The starting design is an 87-residue helical minibinder that lays its second helix across a largely helical face of its target, the crossover junction endodeoxyribonuclease RusA from Actinomycetes.

Target sequence: MSPSTLVIDVPGNEWLSANGREHRFGRARRTATLRKRAYLMARHHGLPRYAGRVRVDFYVHTRTRNRMDPANAYPTVKALVDGLTDAGVWADDDDTHLSGPVPYRGEPVLDLPVGFRRITLVITDLDEEG

Starting binder sequence: MSIIKKYIKKFAKFFLKKIANVKDEELEFKYTLIFLNVNNEMMDEMEEKAEENGGKLSEEDAKKILKEKIKILEKKLEEAKKKHEKQ

Backbone model:
């Protein structure tokens, strides 16, 4: 089975970085917003439900090729994965069902709106049995 | 209910009325993503204002912030509609 791909363009004011300096009350709200964003995206694009184990890879794209460690996106991606769990994409996101998420630096996206970052999630069924 | 929660509900009601007659499902989805972002900004501003004023947000400040966010939302929805119609 081909992997499922979900592309989420994240406005800069919703972004969470591992090195972030934002106010603490803002982190909780950004987390909730990102979680809802991923839920809406999954439902709108009709992502399939995975009954078994999955692997999640993610690519972080920016408008230009600047220095960044894609692992710094883990807080953002954690919230997005929680949103996919809310949408029923998988039964649970614990380590027995979900492998990863694994970070990659994606290619620049030149037409990305200023301040936005793109997360491309790639979901692979590890227990595919037809 | 807190003043912030009261005004978040007011903003959500405004949005739902705004999209009540939108029949294009793709446009409605784009509108919903825009609302999510503007609502997040509104909540941040209300909390920041409350922090400046000893942890309390006045009705006057909440109304002012809501009025501003409604204007921003309407502008962004119109821009999205025009862009959508050109696709």
């Amino acid at each position: 089975m081909s992997p499922s791909t979900l592309v989420i363009d994240v406005p800069g004011n919703e972004w969470l970085s591992a090195n972030g300096r934002e106010h603490r009350f803002g982190r909780a709200r950004r987390t909730a917003t990102l979680r809802k964003r991923a839920y809406l995206m999954a439902r709108h694009h009709g992502l399939p439900r995975y009954a078994g184990r999955v692997r999640v890879d993610f690519y972080v794209h920016t408008r230009t090729r600047n220095r960044m460690d894609p692992a710094n996106a883990y807080p953002t991606v954690k919230a997005l994965v929680d949103g996919l769990t809310d949408a029923g994409v998988w039964a649970d996101d614990d380590d027995t069902h979900l492998s990863g998420p694994v970070p990659y630096r994606g290619e620049p996206v030149l037409d990305l709106p200023v301040g936005f970052r793109r997360i491309t999630l790639v979901i692979t069924d590890l227990d595919e049995e037809g | 209910m807190s003043i912030i929660k009261k005004y978040i509900k007011k903003f959500a009601k405004f949005f739902l009325k705004k999209i009540a007659n939108v029949k294009d499902e793709e446009l409605e989805f784009k509108y919903t993503l825009i609302f999510l972002n503007v609502n997040n900004e509104m909540m941040d501003e209300m909390e920041e204002k409350a922090e400046e004023n000893g942890g309390k947000l006045s009705e006057e400040d909440a109304k002012k912030i809501l009025k501003e966010k409604i204007k921003i939302l309407e502008k962004k929805l119109e821009e999205a509609k025009k862009k959508h119609e050109k696709q």

All structures and binding outcomes here are computed predictions, not measurements.

At one end of the binder's helix, Glu26 hydrogen-bonds to target His44, while Phe29 and Leu33 cover a patch around target Leu40. In the middle, binder Leu36, Asn37, Asn40 and Glu41 meet a more polar surface that includes target Asn13, Glu14 and Thr33. At the far end, binder Met43, Asp44 and Glu47 gather around target Arg29, and binder Glu48 rests on target Phe25. Each candidate is made from, and compared with, the best design so far, called the baseline. Substitutions are always in the binder.

## Candidate 1

Glu25 to Asp, Phe29 to Lys and Met43 to Gln together score far below the baseline. Phe29 had lain against target Leu40, Met41 and His44, Met43 against target Arg29, and Glu25 just within reach of target His44. The candidate has no reliable docking position. A charge on the hydrophobic patch is a plausible cause, though the substitutions cannot be separated.

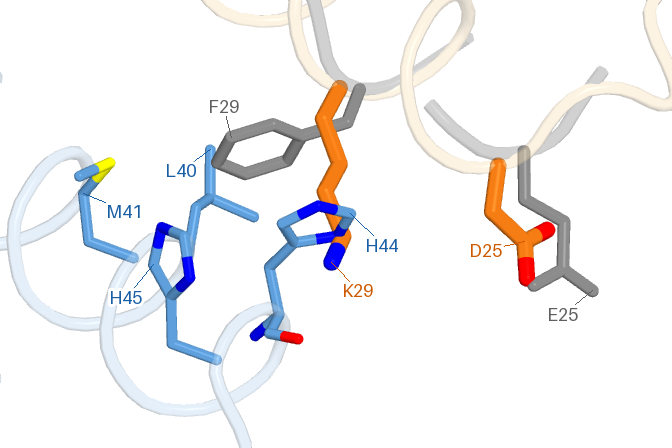
Phe29 to Lys and Glu25 to Asp overlaid on the baseline pose, with old side chains gray, new ones orange, and target Leu40, Met41, His44 and His45 blue. Only one of the repeated predictions is pictured each time, with dashes for its possible hydrogen bonds; the text goes by what most predictions agree on, which may be fewer bonds.

## Candidate 2

With Phe29 to His, Asn37 to Asp and Ala80 to Val, the design is expected to be a much weaker binder, and its placement is uncertain. Histidine offers less hydrophobic surface than phenylalanine, and aspartate puts an acid where Asn37 had hydrogen-bonded to target Glu14. Ala80, on the third helix, had no lasting contact and is the least likely culprit.

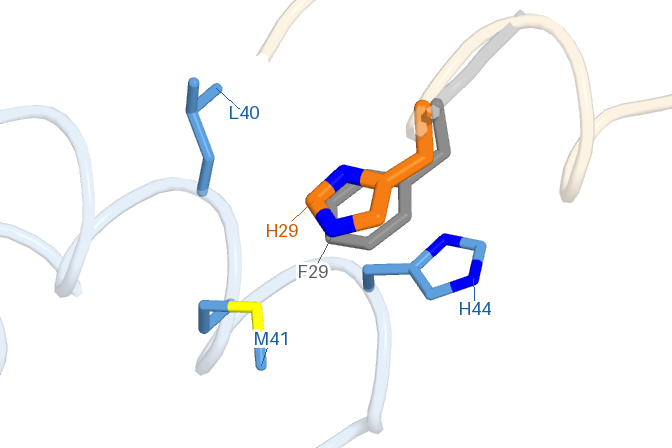
Phe29 to His overlaid on the baseline pose, beside target Leu40, Met41 and His44.

## Candidate 3

Changing Leu33 to Phe, Asn40 to Asp and Glu47 to Ile puts the score far below the baseline. The original residues respectively touched target Leu40, hydrogen-bonded to target Thr33 and formed a salt bridge with target Arg29. No dependable complex emerges to show whether added bulk or altered charge matters more.

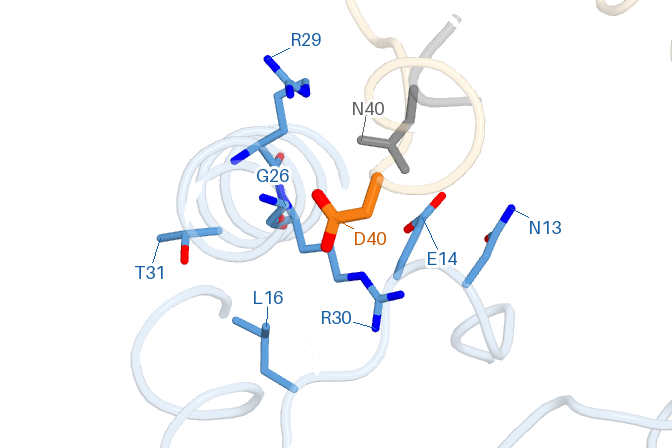
Asn40 to Asp overlaid on the baseline pose, near target Asn13, Glu14, Arg29 and Arg30.

## Candidate 4

Asn37 to Thr scores below the baseline. Threonine stays against target Pro11 but trades the hydrogen bonds with target Asn13 and Glu14 for one with target Arg37. Binder Leu33 loses target Leu40, and binder Leu36 and Asn40 lose interactions with target Thr33, although binder Asp44 gains a salt bridge to target Arg30. A short, branched side chain apparently cannot reproduce the amide's bonding.

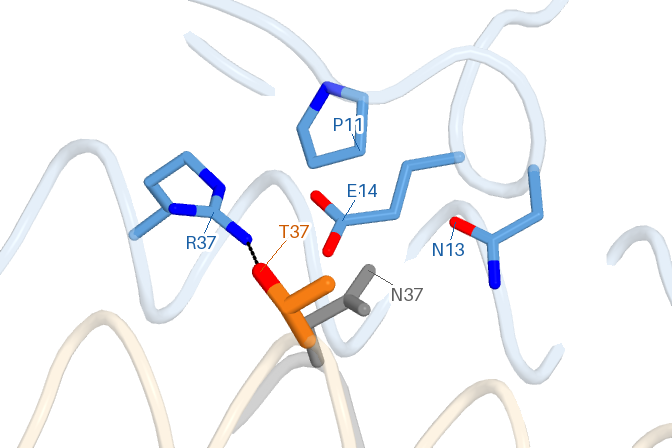
Asn37 to Thr among target Pro11, Asn13, Glu14 and Arg37.

## Candidate 5

Asn37 to Asp, now alone, is expected to give a much weaker binder. Aspartate forms a salt bridge with target Arg37, but gives up the original hydrogen bonds and sits close to the negative charge of target Glu14. Since the shape hardly changes, repulsion and the loss of a hydrogen-bond donor are the likely explanation.

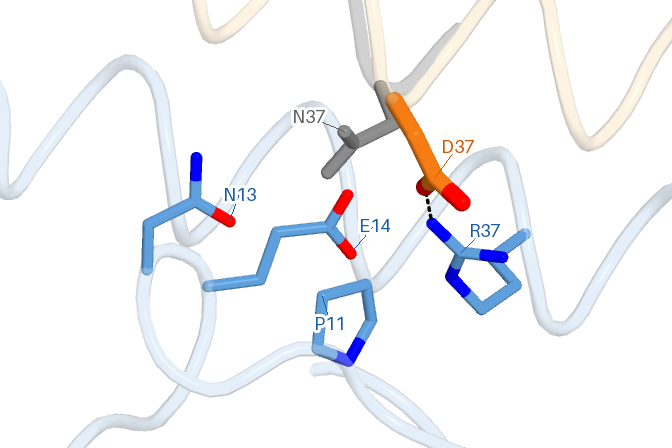
Asn37 to Asp with target Pro11, Asn13, Glu14 and Arg37.

## Candidate 6

The combination of Glu25 to Gln, Glu26 to Arg and Glu51 to Ser scores far below the baseline. None of the new side chains holds a steady contact. The clearest loss is the hydrogen bond from Glu26 to target His44, since Glu25 only grazed that histidine and Glu51 had no regular partner. Added positive charge may also suit this arginine-rich surface poorly.

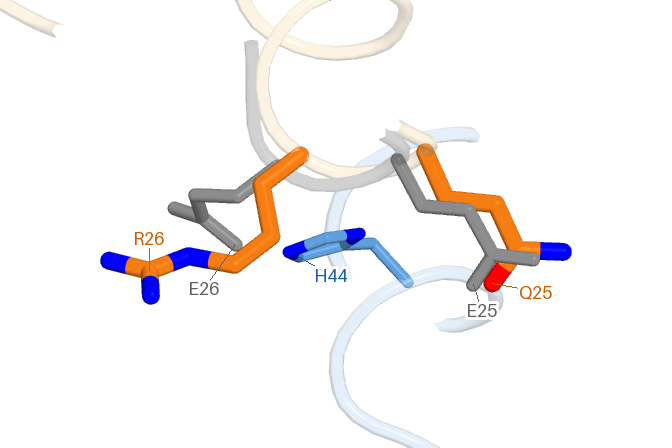
Glu26 to Arg and Glu25 to Gln near target His44.

## Candidate 7

Asp44 to Trp is predicted to weaken binding greatly. A salt bridge with target Arg29 gives way to ring packing against target Asn13, His23 and Arg30. Meanwhile, binder Asn37 leaves target Pro11, Asn13 and Glu14 for target Arg37, and binder Asn40 picks up target Asn13. The bulky ring seems to gain its contacts by disturbing the center of the interface.

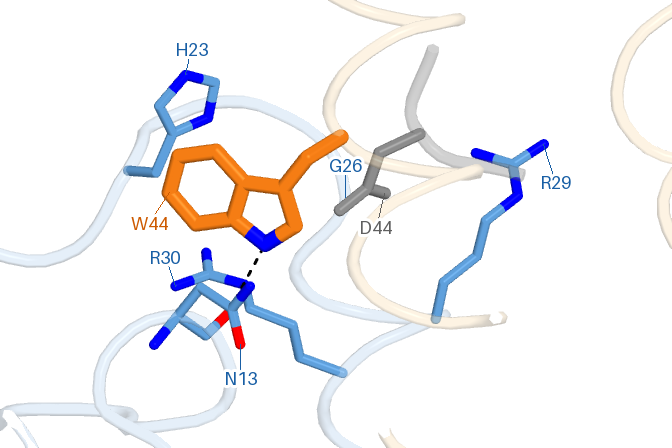
Asp44 to Trp among target Asn13, His23, Arg29 and Arg30.

## Candidate 8

Glu26 to Met, Asn40 to Lys and Glu47 to Leu score far below the baseline. They replace the polar partners of target His44, Thr33 and Arg29 all at once, and the binder can no longer be placed with confidence. Losses along the whole helix could be responsible.

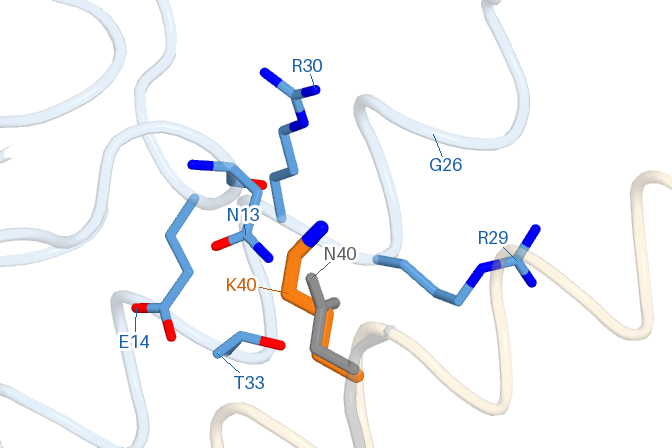
Asn40 to Lys overlaid on the baseline pose, near target Asn13, Arg29, Arg30 and Thr33.

## Candidate 9

Leu36 to Arg is expected to make a far weaker binder. Leucine had nestled against target Thr33, Lys36 and Arg37, whereas arginine yields no trustworthy pose. Lysine and arginine have hydrocarbon stems on which a leucine can rest, but their charged tips would probably repel an incoming arginine.

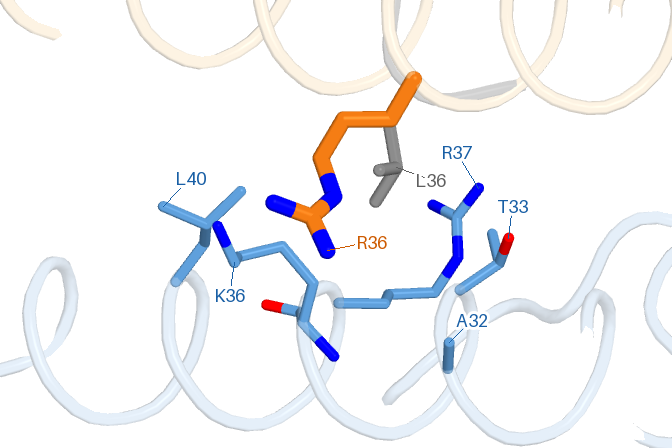
Leu36 to Arg overlaid on the baseline pose, facing target Thr33, Lys36 and Arg37.

## Candidate 10

Asn40 to Val scores above the baseline. Valine cannot keep the hydrogen bond to target Thr33 but still packs against it. Binder Asp44 gains a salt bridge to target Arg30, while binder Leu36 loses target Thr33 and binder Glu41 loses its bond to target Asn13. Nonpolar packing may suit this site better than a small amide does. Val40 is carried into the new baseline.

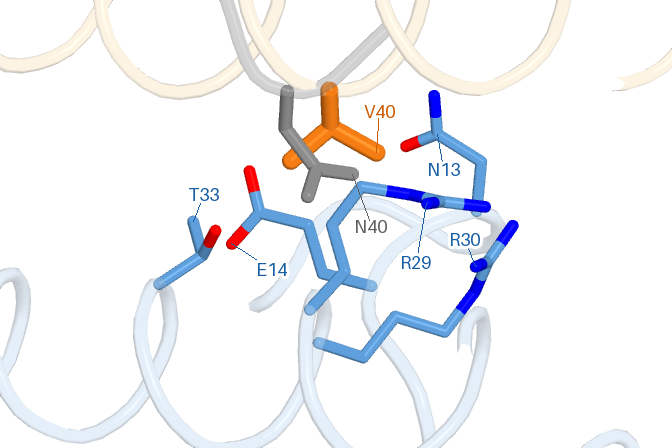
Asn40 to Val beside target Asn13, Arg29, Arg30 and Thr33.

## Candidate 11

Glu26 to Leu falls far below the new baseline. Leucine's side chain cannot hydrogen-bond to target His44, and the modelled complex becomes unreliable. This lone substitution shows that the position matters, probably through that bond, the negative charge or both.

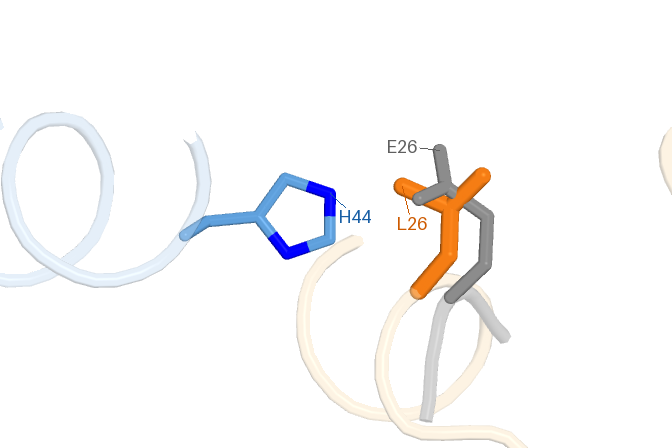
Glu26 to Leu overlaid on the baseline pose, next to target His44.

## Candidate 12

With Leu36 to Ile, Asn37 to Ser and Glu51 to Asp, much weaker binding is expected. Isoleucine keeps target Lys36 but loses target Arg37, and serine only skims the site where asparagine had hydrogen-bonded. Asp51 gains a salt bridge to target Arg24 and contact with target Phe25, apparently too little to offset a looser center.

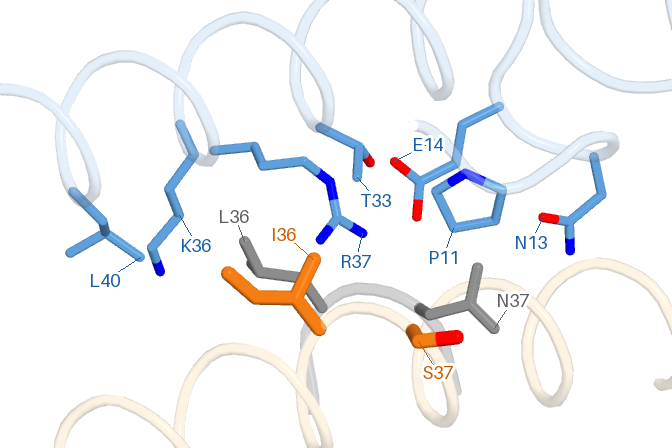
Leu36 to Ile and Asn37 to Ser with target Pro11, Asn13, Glu14, Lys36 and Arg37.

## Candidate 13

Val40 to Tyr, Met43 to Gln and Glu47 to Asp are expected to give a stronger binder. Where valine touched only target Thr33, tyrosine also lies against target Asn13, Arg29 and Arg30 and hydrogen-bonds to the backbone of that asparagine. Gln43 adds a hydrogen bond to the existing packing on target Arg29. Asp47 keeps the salt bridge to that arginine and packs against both it and target Phe25.

Binder Leu36 and Glu41 regain target Thr33 and Asn13 respectively, while binder Asp44 loses its bridge to target Arg30. Pairing packing with polar bonds plausibly suits this mixed surface, but no single substitution can take the credit. All three pass into the baseline.

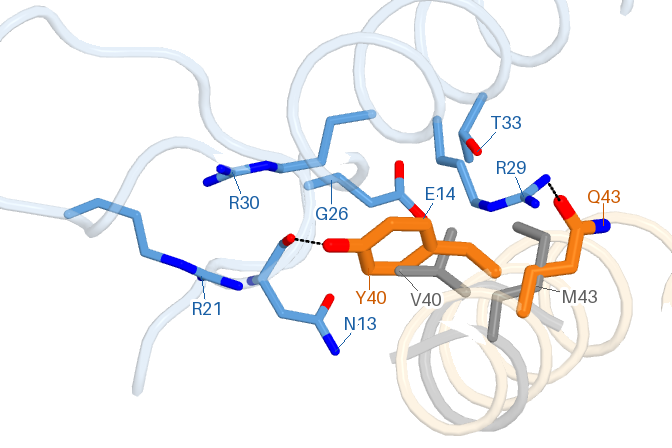
Val40 to Tyr and Met43 to Gln among target Asn13, Arg29, Arg30 and Thr33.

## Candidate 14

Phe29 to Thr, Leu36 to Gln and Glu51 to Tyr score far below this baseline, with no well-defined binding pose. The first two put polar groups where nonpolar side chains had packed, and the third removes a salt bridge that Glu51 now makes with target Arg24. Any of these could contribute.

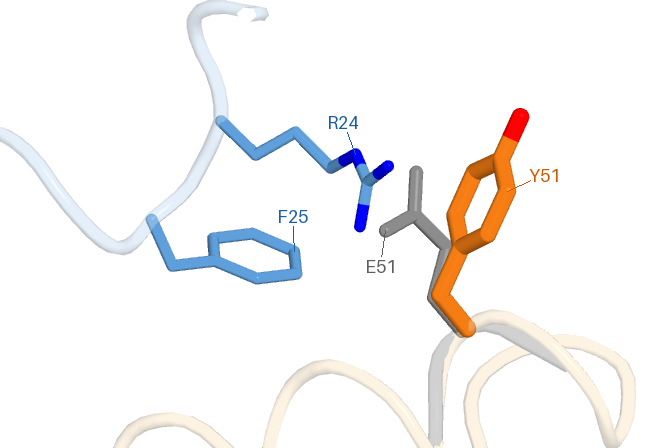
Glu51 to Tyr overlaid on the baseline pose, by target Arg24 and Phe25.

## Candidate 15

Substituting Asn37 to Asp, Tyr40 to Asn and Asp47 to Ile gives a much weaker predicted binder. Asp37 again pairs with target Arg37 while lying near the like charge of target Glu14. Asn40 bonds to target Asn13 but lacks the ring's broad packing, and Ile47 lets go of target Phe25 and Arg29. Binder Leu36 and Glu41 also lose contacts. Candidate 5 suggests that Asp37 alone could explain much of the drop.

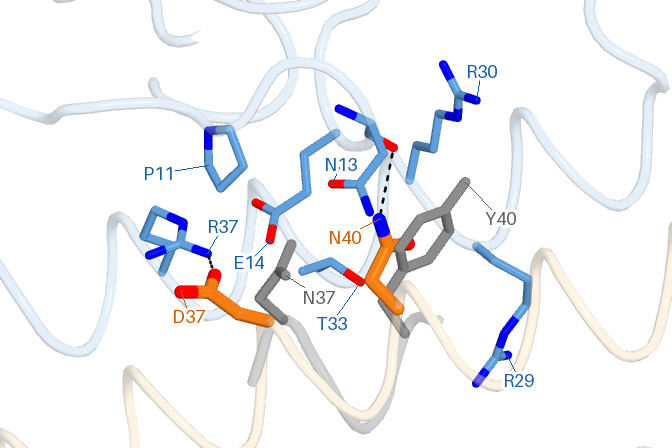
Tyr40 to Asn and Asn37 to Asp with target Asn13, Glu14, Arg29, Thr33 and Arg37.

## Candidate 16

Leu36 to Arg, repeated on the current baseline, scores far below it. The leucine that lay against target Thr33, Lys36 and Arg37 is gone, and once more no convincing complex forms. The changes farther along the helix do not appear to compensate for a positive charge among basic neighbors.

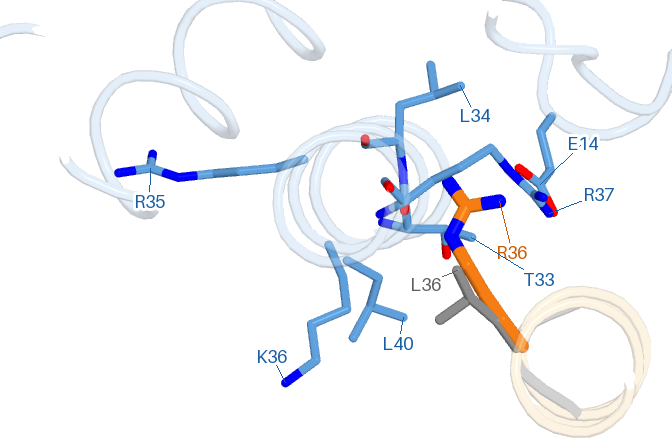
Leu36 to Arg overlaid on the baseline pose, near target Thr33, Lys36, Arg37 and Leu40.

## Candidate 17

Phe29 to Tyr, Asp47 to Pro and Glu48 to Ala are expected to weaken binding sharply. Tyr29 keeps target Met41 and His44 but loses target Leu40. Proline gives up target Phe25 and Arg29 and may distort the helix, while position 48 has no steady partner before or after. Binder Asn37 again swaps its usual partners for target Arg37. New contacts from binder Tyr40 to target Glu14 and binder Asp44 to target Arg29 suggest a shifted fit.

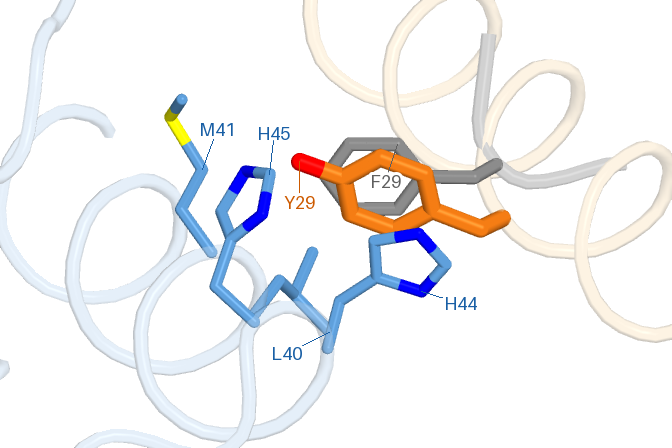
Phe29 to Tyr beside target Leu40, Met41, His44 and His45.

## Candidate 18

Ile8 to Leu, Phe29 to His and Leu33 to Lys score far below the baseline and leave the pose unresolved. Ile8, on the first helix, had only brushed target Arg29. The likelier cause is that polar side chains replace the hydrophobic cover over target Leu40.

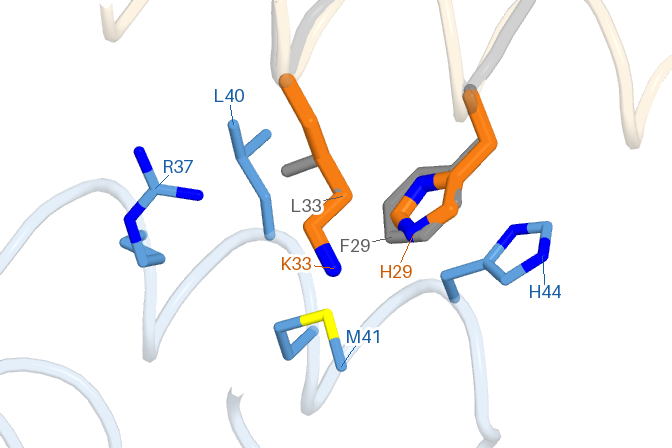
Phe29 to His and Leu33 to Lys overlaid on the baseline pose, with target Arg37, Leu40, Met41 and His44.

## Candidate 19

Asp44 to Trp, tried on this baseline, is expected to be a much weaker binder. Here aspartate only grazes target Gly26, so there is no salt bridge to lose. Tryptophan packs against target His23, Gly26 and Arg30, yet binder Asn37 abandons target Pro11, Asn13 and Glu14, as in candidate 7. The repetition points to bulk displacing the helix as the shared problem.

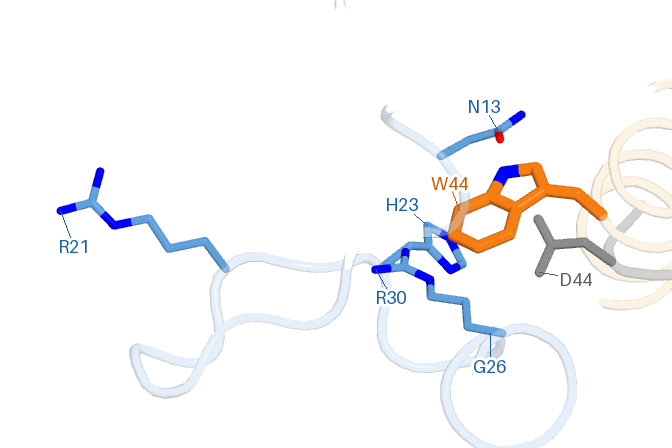
Asp44 to Trp among target Asn13, His23, Gly26 and Arg30.

## The resulting design

The best design is candidate 13, which scores far above the start and differs from it by Asn40 to Tyr, Met43 to Gln and Glu47 to Asp.

Final binder sequence: MSIIKKYIKKFAKFFLKKIANVKDEELEFKYTLIFLNVNYEMQDEMDEKAEENGGKLSEEDAKKILKEKIKILEKKLEEAKKKHEKQ

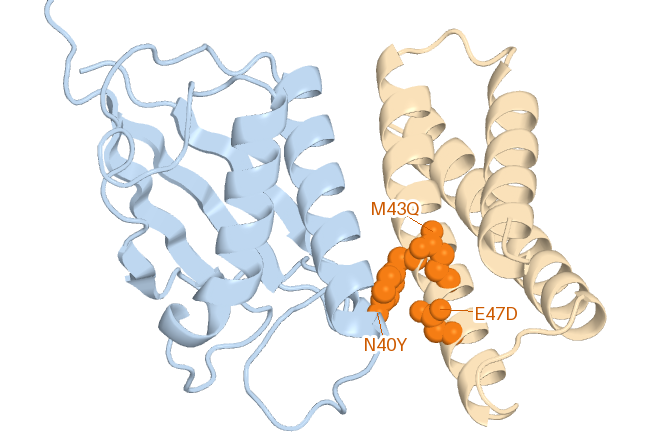
The whole final complex, with the target pale blue, the binder pale orange, and the changed side chains Tyr40, Gln43 and Asp47 as orange spheres.

The predictions favor a helix whose chemistry changes along its length to match the target. One end needs a polar partner for target His44, supplied by binder Glu26, followed by hydrophobic Phe29 and Leu33 over the patch around target Leu40. The evidence for those last two comes only from combined substitutions.

In the center, the favored binder residues are a nonpolar Leu36 against target Thr33, Lys36 and Arg37, and a neutral amide, Asn37, bonded to target Asn13 and Glu14. Binder position 40 appears to reward packing: valine outscores asparagine, and the best design has a tyrosine that also reaches the target backbone. At the far end, polar and acidic side chains suit the target's arginines, with binder Gln43 and Asp47 on target Arg29 and binder Glu51 on target Arg24, although their separate contributions are untested.

The predictions disfavor leucine at binder position 26, arginine at 36, aspartate or threonine at 37, and tryptophan at 44. More generally, they favor preserving the central hydrogen bonds of binder Asn37, since every candidate that trades them for a new salt bridge or extra packing scores below its baseline.